Reading a nanobody interface on a bacterial globin

An aspartate sits on a helix among nonpolar side chains, offering hydrogen bonds in an otherwise greasy patch. It belongs to our target, the globin domain of the flavohemoprotein from Oceanobacillus iheyensis, and the binder is a nanobody (VHH) of 116 residues. Every structure and binding effect here is computed, and none is measured.

Target sequence: VLLDKKTTEIIKATVPVLKEHGEAITKHFYKILLENNPELKNVFNQTNQRKGAQSKALANTVYAAAANIEKLEEILPHVKQIAHKHVSLNIKPEQYPIVGKYLLIAIKEVLGDAATDEIIEAWEKAYFVIADIFISVEK

Starting binder: QLQLVESGGGLVQAGGSLRLSCTASGSTGAMGWFRQGPGKEREFVAVIYWYLGSTYYVDSVKGRFTISRDNAKNTLYLQMNSLKSEDTAVYYCAAESLLSEDFYYWGKGTRVTVSS

Modelled complex:
Amino acid sequence: VLLDKKTTEIIKATVPVLKEHGEAITKHFYKILLENNPELKNVFNQTNQRKGAQSKALANTVYAAAANIEKLEEILPHVKQIAHKHVSLNIKPEQYPIVGKYLLIAIKEVLGDAATDEIIEAWEKAYFVIADIFISVEK
Amino acid sequence: QLQLVESGGGLVQAGGSLRLSCTASGSTGAMGWFRQGPGKEREFVAVIYWYLGSTYYVDSVKGRFTISRDNAKNTLYLQMNSLKSEDTAVYYCAAESLLSEDFYYWGKGTRVTVSS
């Protein structure tokens, strides 16, 4: 079991709030990621058509994995299909910690006081599951 | 705070093999190996993720190195085969941490020397 019971319960309890704010979180994430890591602009902004779809696919992958964290193997083909569209970004493995950090910052800044340290730590663990899925489809 | 202890480094002839180990004081979702050769910057070697066991390798070691993990022992391994002189480096175990400033917790390193 990848995640303990407490972590899983926190993730499941917070998924509805993150989904409600999902577009704001994703928009803020890309803004602060690219402001602080301009070298990634070539990865995330190479085509106008893919920019919007890439943001939505990433968010959908995170929410699908999080909503079903206890039964992840049952939905894994669907999650991998969404992640496969995102793999075309050519994100290197050493860049996943950077992406993860700014995603967590975006969640914290959009949710404000509702994003306790306990919630953010739980979502760090969920992010590692998501990164695992992304890397698994790159091959 | 996560602690990492590497072992298994040593002197080996080109074409030979070594297996590095890294014992971790706890678990994280991703662990890997970096190396720093003489006069060079530290470079990524390999990473393994915990849930699916996904791995990724720098091109120069693909097919020769295998990263693996023993969940029961919280131990990370790097099996290095067909070693070349350019693999000579200090090898560092690393655990990803998105909450830290440096993104990683680092071990102290274990030295690998490949002689001709």

Numbering is sequential along each chain and follows no antibody scheme. The aspartate is target D132, which initially hydrogen-bonds to the backbone of binder Y51, L52 and S54. Nearby, binder L98 lies among target P97, G100, L104, E124, Y127 and F128. Each variant is made from the best design so far, called the baseline, and compared with it.

1. The S97R+F103G variant should bind the target slightly more tightly than the starting design. Binder S97 only grazes target E124, whereas the long, positive arginine forms a salt bridge with it. Glycine at binder position 103 gives up the ring's contacts with target P97, I98 and K101. The swaps arrive together, so neither can claim the gain, and both enter the baseline.

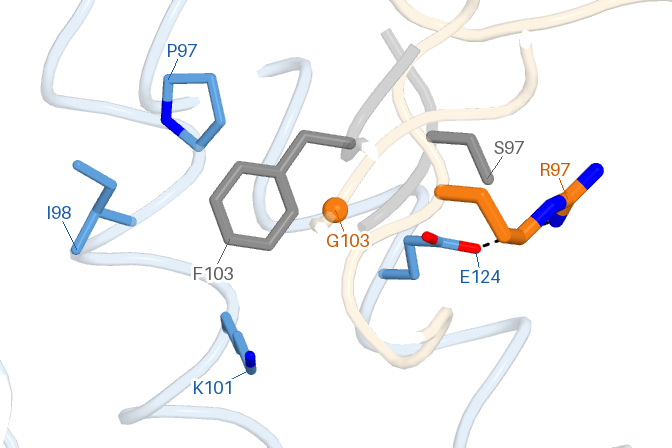
Binder swaps S97R+F103G, with old side chains in gray, new ones in orange, and target P97, I98, K101 and E124 in blue. Dashes in these pictures mark polar contacts in a single prediction; the text follows the consensus of the predictions, so the two can differ.

2. The predicted binding verdict for S54Y in the binder is steady. Serine hydrogen-bonds to target D132 and touches I135. Tyrosine loses those bonds but keeps target I135 and reaches K139, where it makes a new hydrogen bond. One set of interactions plausibly pays for the other, and the baseline keeps S54.

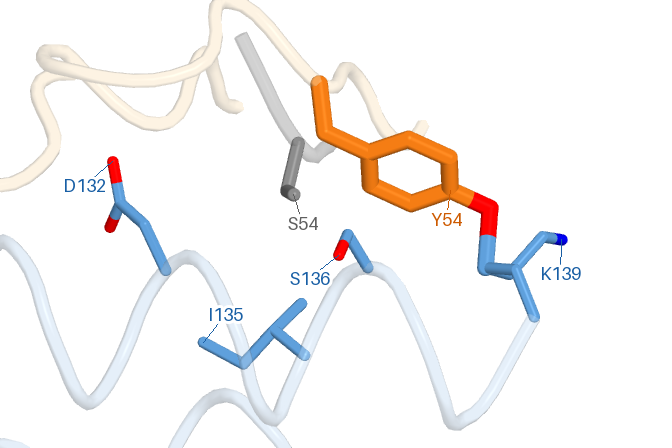
Binder swap S54Y beside target D132, I135, S136 and K139.

3. Y51I+L52G is under evaluation, and the result is predicted to be a far looser binder than the baseline. Beforehand, both binder residues bond through their backbones to target D132 and lie against I133, with the tyrosine also reaching target L2, L72 and V129. Afterward the nanobody cannot be placed reliably, so there are no new contacts to read. This variant alone cannot apportion blame, and neither swap is kept.

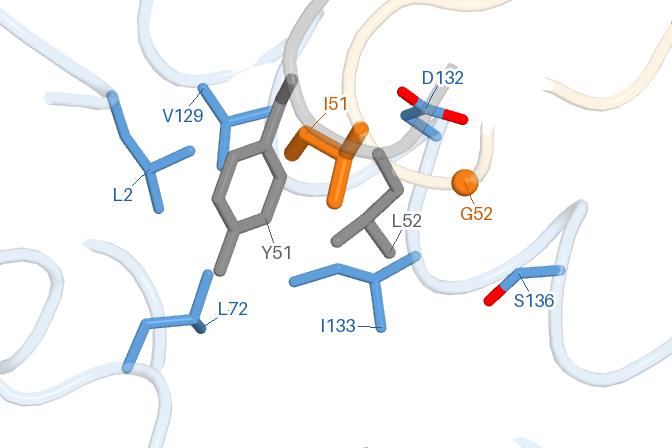
Binder swaps Y51I+L52G with target L2, L72, V129, D132 and I133.

4. What Y51K produces in the model is unaltered binding. Lysine sheds the ring's contacts with target L72, V129 and I133, but retains L2 and the backbone bond to D132, and adds a hydrogen bond to the backbone of target V1. This suggests the aromatic ring is dispensable here. The baseline stays as it is.

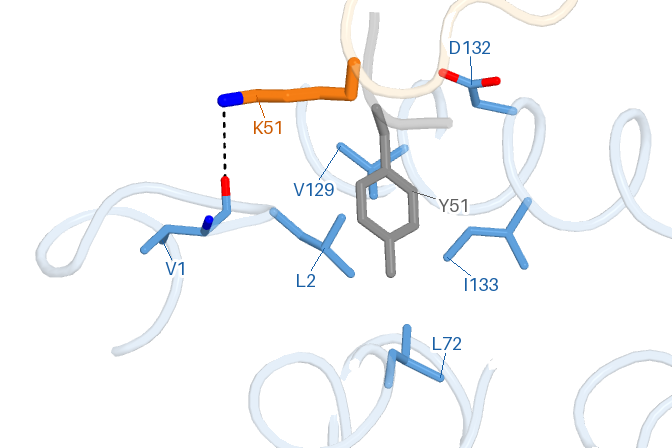
Binder swap Y51K with target V1, L2, L72, V129, D132 and I133.

5. Binding to the target after Y56N is predicted to be unchanged. Tyrosine rests against target P93 and E94, while the smaller asparagine still meets P93 and hydrogen-bonds to E94. A polar interaction appears to stand in for some lost packing, and the swap is not carried forward.

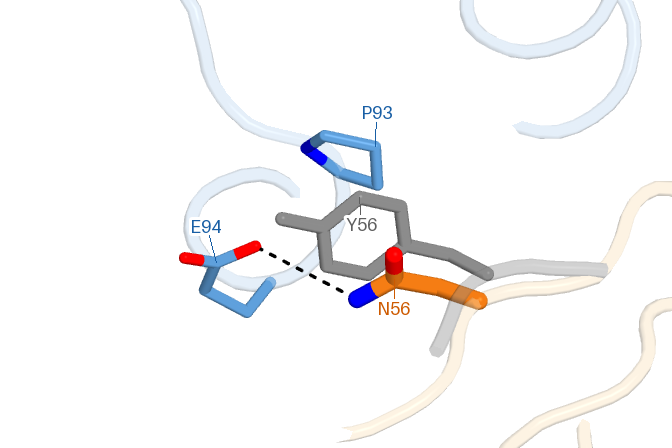
Binder swap Y56N next to target P93 and E94.

6. The E96V+L99D variant should bind less tightly than the baseline. Valine preserves the glutamate's contacts with target P97 and F128, but aspartate loses the leucine's contact with target L104. Placing a charge near a nonpolar surface is a plausible cost, although the pairing prevents us from isolating it. Both swaps are dropped.

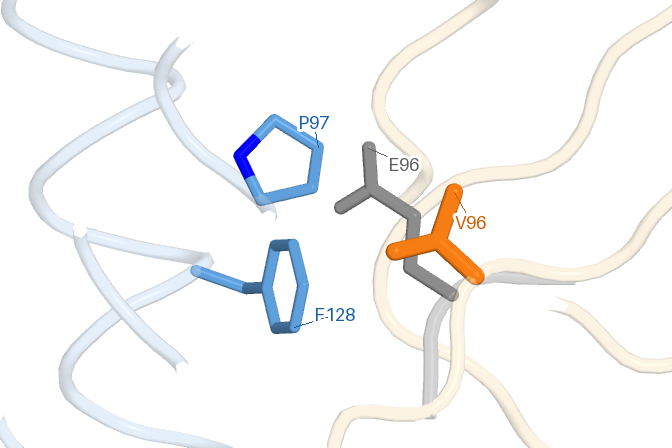
Binder swap E96V with target P97 and F128.

7. The computed verdict on binding for L52G is greatly worsened. Leucine lies against target D132 and I133 while its backbone bonds to D132, and with glycine no dependable bound arrangement emerges. This swap alone thus suffices for a loss like that in variant 3. Glycine removes nonpolar surface and adds flexibility, and either may unsettle the loop. The baseline keeps L52.

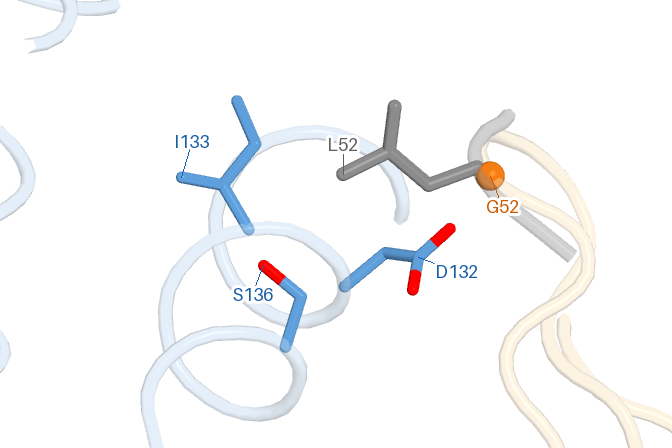
Binder swap L52G beside target D132, I133 and S136.

8. With R97Y under evaluation, the design is expected to be as tight a binder as the baseline. Tyrosine cannot keep arginine's salt bridge to target E124, but it still leans against that residue. Elsewhere, binder A30 and Y49 gain target F128, while binder L98 loses target P97 and Y127. A positive charge seems optional here, though R97 stays.

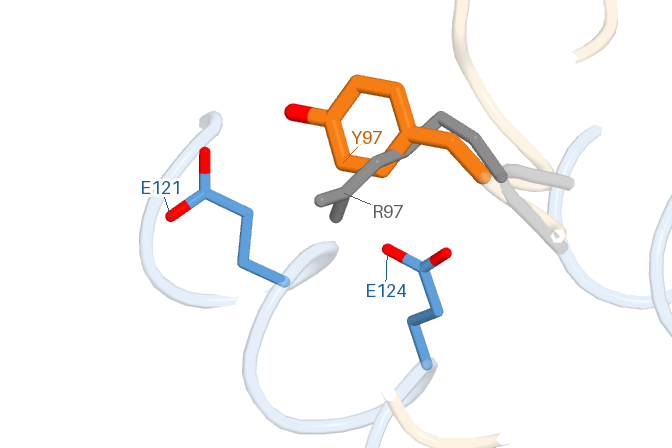
Binder swap R97Y near target E121 and E124.

9. What R97N produces is weaker predicted binding. The short asparagine hardly reaches target E124, losing both the salt bridge and the packing, and binder L99 slips off target L104. Set beside the tyrosine result, this suggests that keeping real contact with target E124 matters more than charge. The baseline again retains R97.

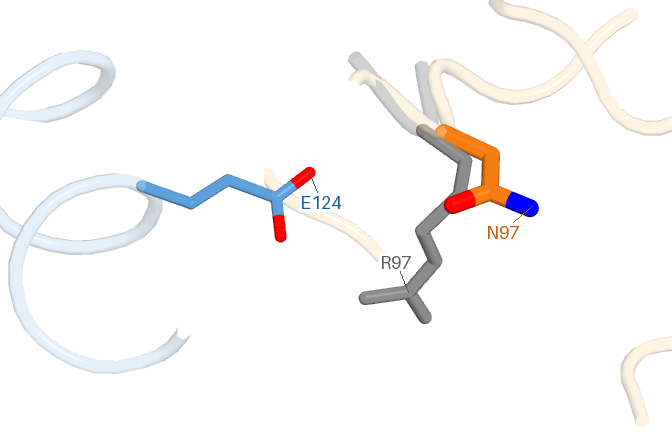
Binder swap R97N with target E124.

10. Binding after S54I+E96Y is unchanged, as modelled. Isoleucine replaces serine's hydrogen bonds to target D132 with packing along target D132, I135, S136 and K139. Tyrosine meets the same target P97 and F128 as the glutamate it replaces. The swaps could each be neutral or could offset one another, and neither is adopted.

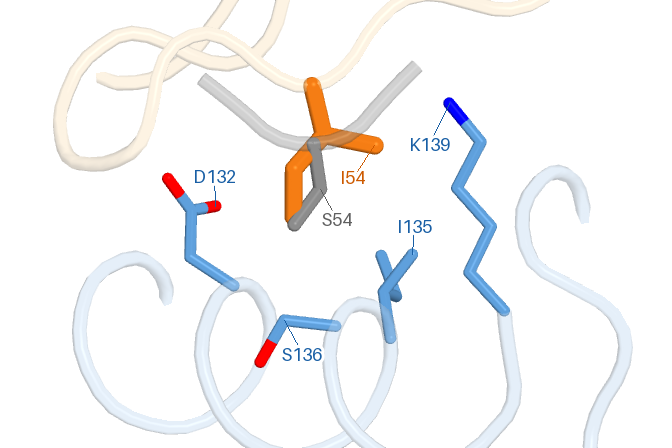
Binder swap S54I alongside target D132, I135, S136 and K139.

11. The A30P variant should bind the target more tightly than the baseline. There, binder A30 has no lasting contact with the target, whereas proline settles against target F128. Proline rings sit well on aromatic faces and also restrict the backbone, so both packing and a stiffer loop may contribute. P30 joins R97 and G103 in the new baseline.

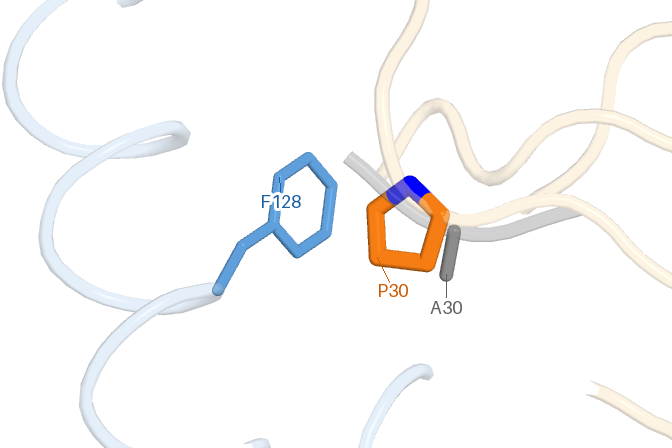
Binder swap A30P beside target F128.

12. For E96F+R97S, the predicted binding verdict is steady. Phenylalanine keeps target P97 and F128 and adds E94. Serine gives up the salt bridges that arginine makes in this baseline with target E121 and E124, yet hydrogen-bonds to E124. That remaining link, or the added aromatic surface, may cover the loss. Neither swap is carried forward.

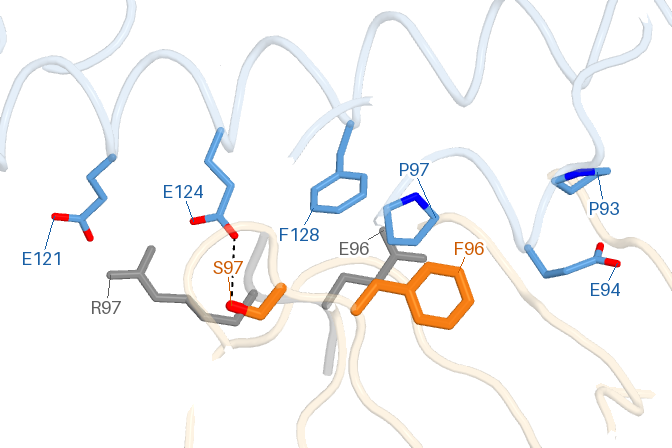
Binder swaps E96F+R97S with target E94, P97, E121, E124 and F128.

13. The swap being evaluated is S100A, and the resulting binder is predicted to hold as tightly as the baseline. Serine and alanine alike only brush target K101, so the hydroxyl probably contributes little. Binder E101 loses a backbone bond to target K101, while binder W50 gains target L2 and L3. The baseline keeps S100.

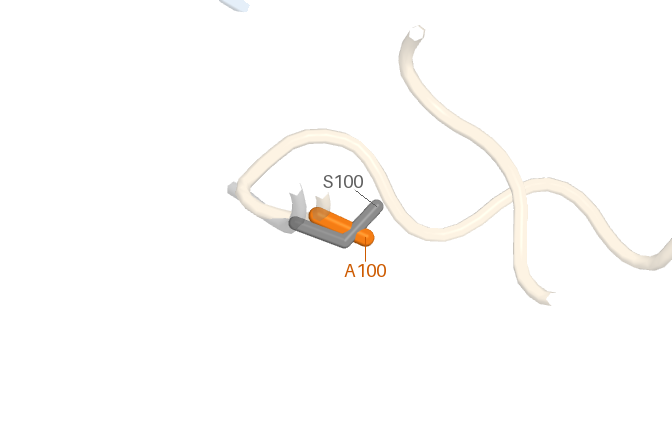
Binder swap S100A, with no target residue near enough to be drawn.

14. What E96G produces, where the target is concerned, is tighter predicted binding. Glutamate lies against target P97 and F128, which glycine scarcely reaches, so the local contacts do not explain the gain. Removing the side chain may let the binder settle differently: its Y49 gains a hydrogen bond to the backbone of target P93, although its S54 loses some bonding to target D132. G96 enters the baseline.

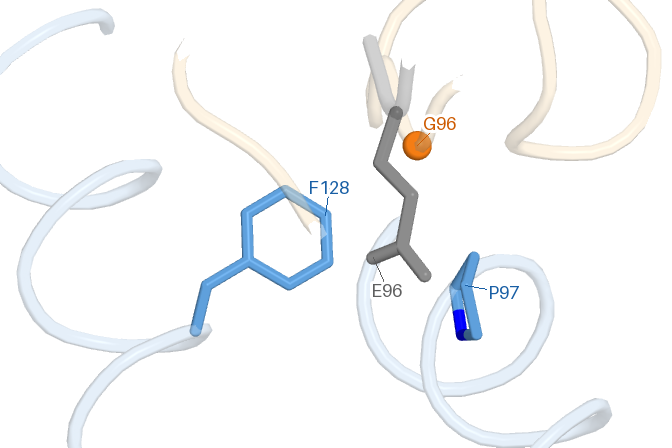
Binder swap E96G near target P97 and F128.

15. Binding after Y51I is expected to be unchanged. Isoleucine loses the tyrosine's contacts with target L2 and I133, but keeps V129 and the backbone bond to D132. Lysine preserves that bond too, which suggests the main chain is the important part of this binder position. The result also points to L52G as the likely cause in variant 3, though the baseline has since changed. Y51 remains.

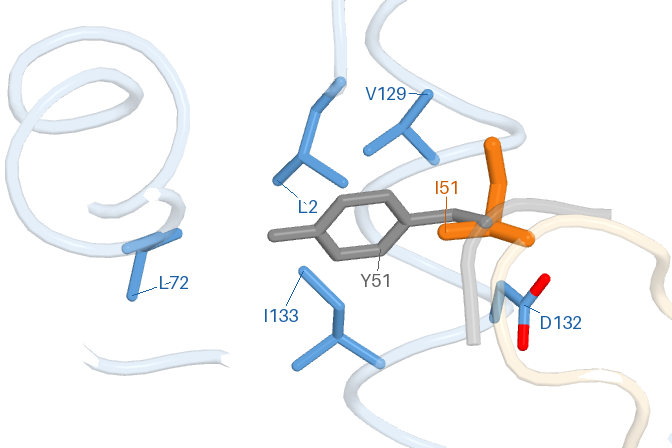
Binder swap Y51I among target L2, L72, V129, D132 and I133.

16. The W50I+Y104V variant should bind about as well as the baseline. Isoleucine gives up tryptophan's contacts with target L2 and V129. Valine still touches target P97 but lacks tyrosine's hydrogen bond to the backbone of target E94. Binder S54 regains bonds to target D132, which may compensate. Neither swap is kept.

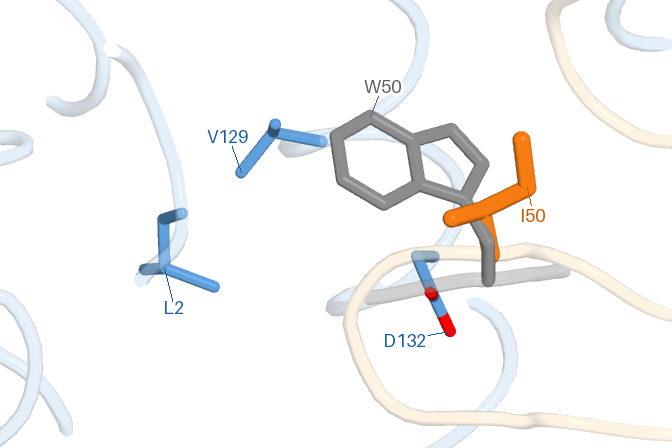
Binder swap W50I with target L2, V129 and D132.

17. The modelled binding verdict for L98F is slightly worsened. Phenylalanine keeps most of leucine's neighbors and the backbone bond to target E124, exchanging target P97 for W123. Next door, however, binder L99 loses target L104 and I120. The larger ring may fit between the helices only by displacing that neighbor, and L98 stays.

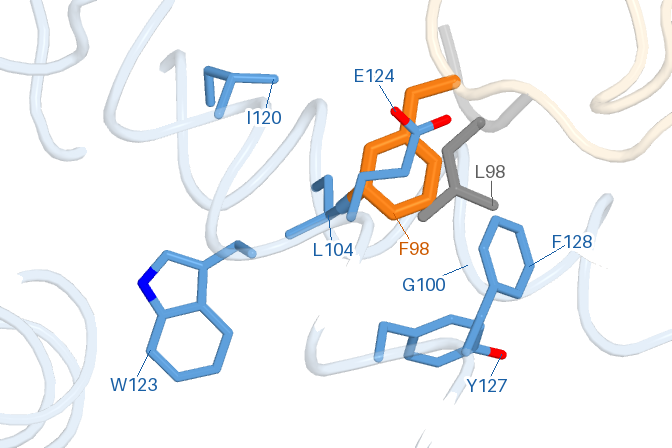
Binder swap L98F among target G100, L104, I120, W123, E124, Y127 and F128.

18. Here W50R+G103F is evaluated, and the result is predicted to be a much looser binder than the baseline. Arginine loses tryptophan's contacts with target L2 and V129 and only skims D132. Phenylalanine meets target I98, K101 and Y102, where glycine makes little contact. A poorly paired charge or renewed bulk could be responsible, but the swaps are not separated, and the starting binder accommodates F103. Both are discarded.

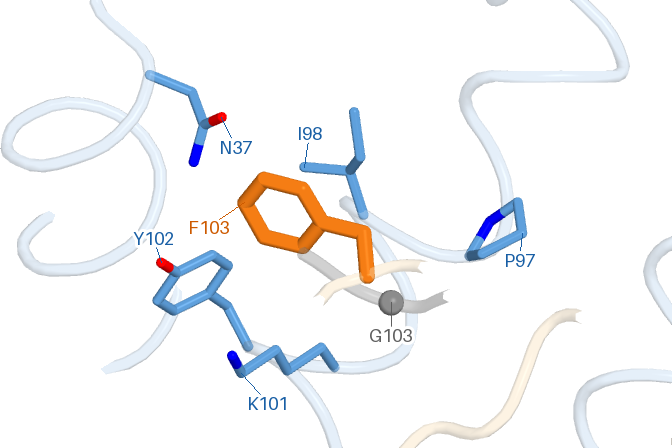
Binder swap G103F with target N37, P97, I98, K101 and Y102.

19. What W50S produces is unaltered binding, by prediction. Serine lets go of target V129 and only just reaches L2, both of which tryptophan covers, while binder Y51 gains a hydrogen bond to target E73. The large ring appears unnecessary, so its loss alone is unlikely to explain variant 18. The baseline is unchanged.

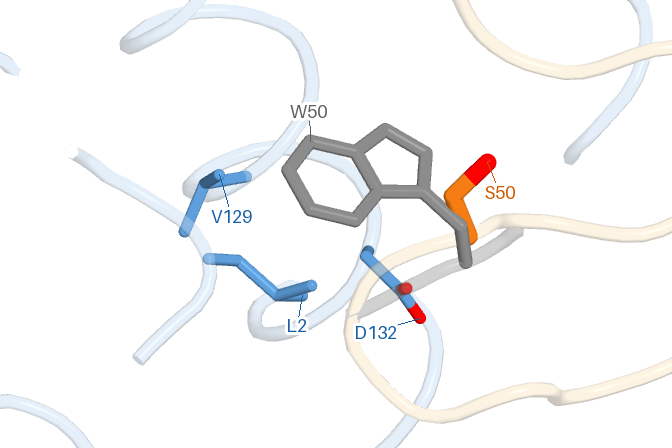
Binder swap W50S beside target L2, V129 and D132.

The best design overall is variant 14, which carries A30P+E96G+S97R+F103G. It is predicted to bind far better than the starting nanobody, with moderate confidence in the modelled interface.

Final binder: QLQLVESGGGLVQAGGSLRLSCTASGSTGPMGWFRQGPGKEREFVAVIYWYLGSTYYVDSVKGRFTISRDNAKNTLYLQMNSLKSEDTAVYYCAAGRLLSEDGYYWGKGTRVTVSS

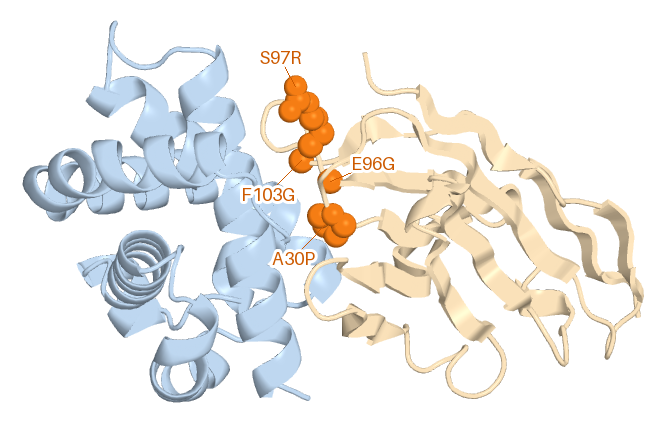
The final complex, with the target in pale blue, the binder in pale orange, and side chains that differ from the start as orange spheres.

The predictions favor a binder that holds two neighboring patches. At target D132 and I133, they favor backbone hydrogen bonds from binder positions 51 and 52, supported by leucine at 52. The surrounding binder positions are more permissive: 51 accepts lysine or isoleucine, 50 accepts serine, 54 tyrosine and 56 asparagine, all without a clear gain.

Around target L104, E124 and F128, the predictions favor binder L98 slightly over phenylalanine, with nonpolar L99 beside it in the best design. Binder position 97 is best given a side chain that engages target E124, as arginine and tyrosine do. Proline is favored at binder position 30, against target F128, and glycine at binder position 96, even though it touches less of the target.

The binder swaps to avoid, on these predictions, are L52G above all, then R97N, along with the pairs W50R+G103F and E96V+L99D, whose members are not tested separately. Extra bulk alone brings no predicted reward at this site.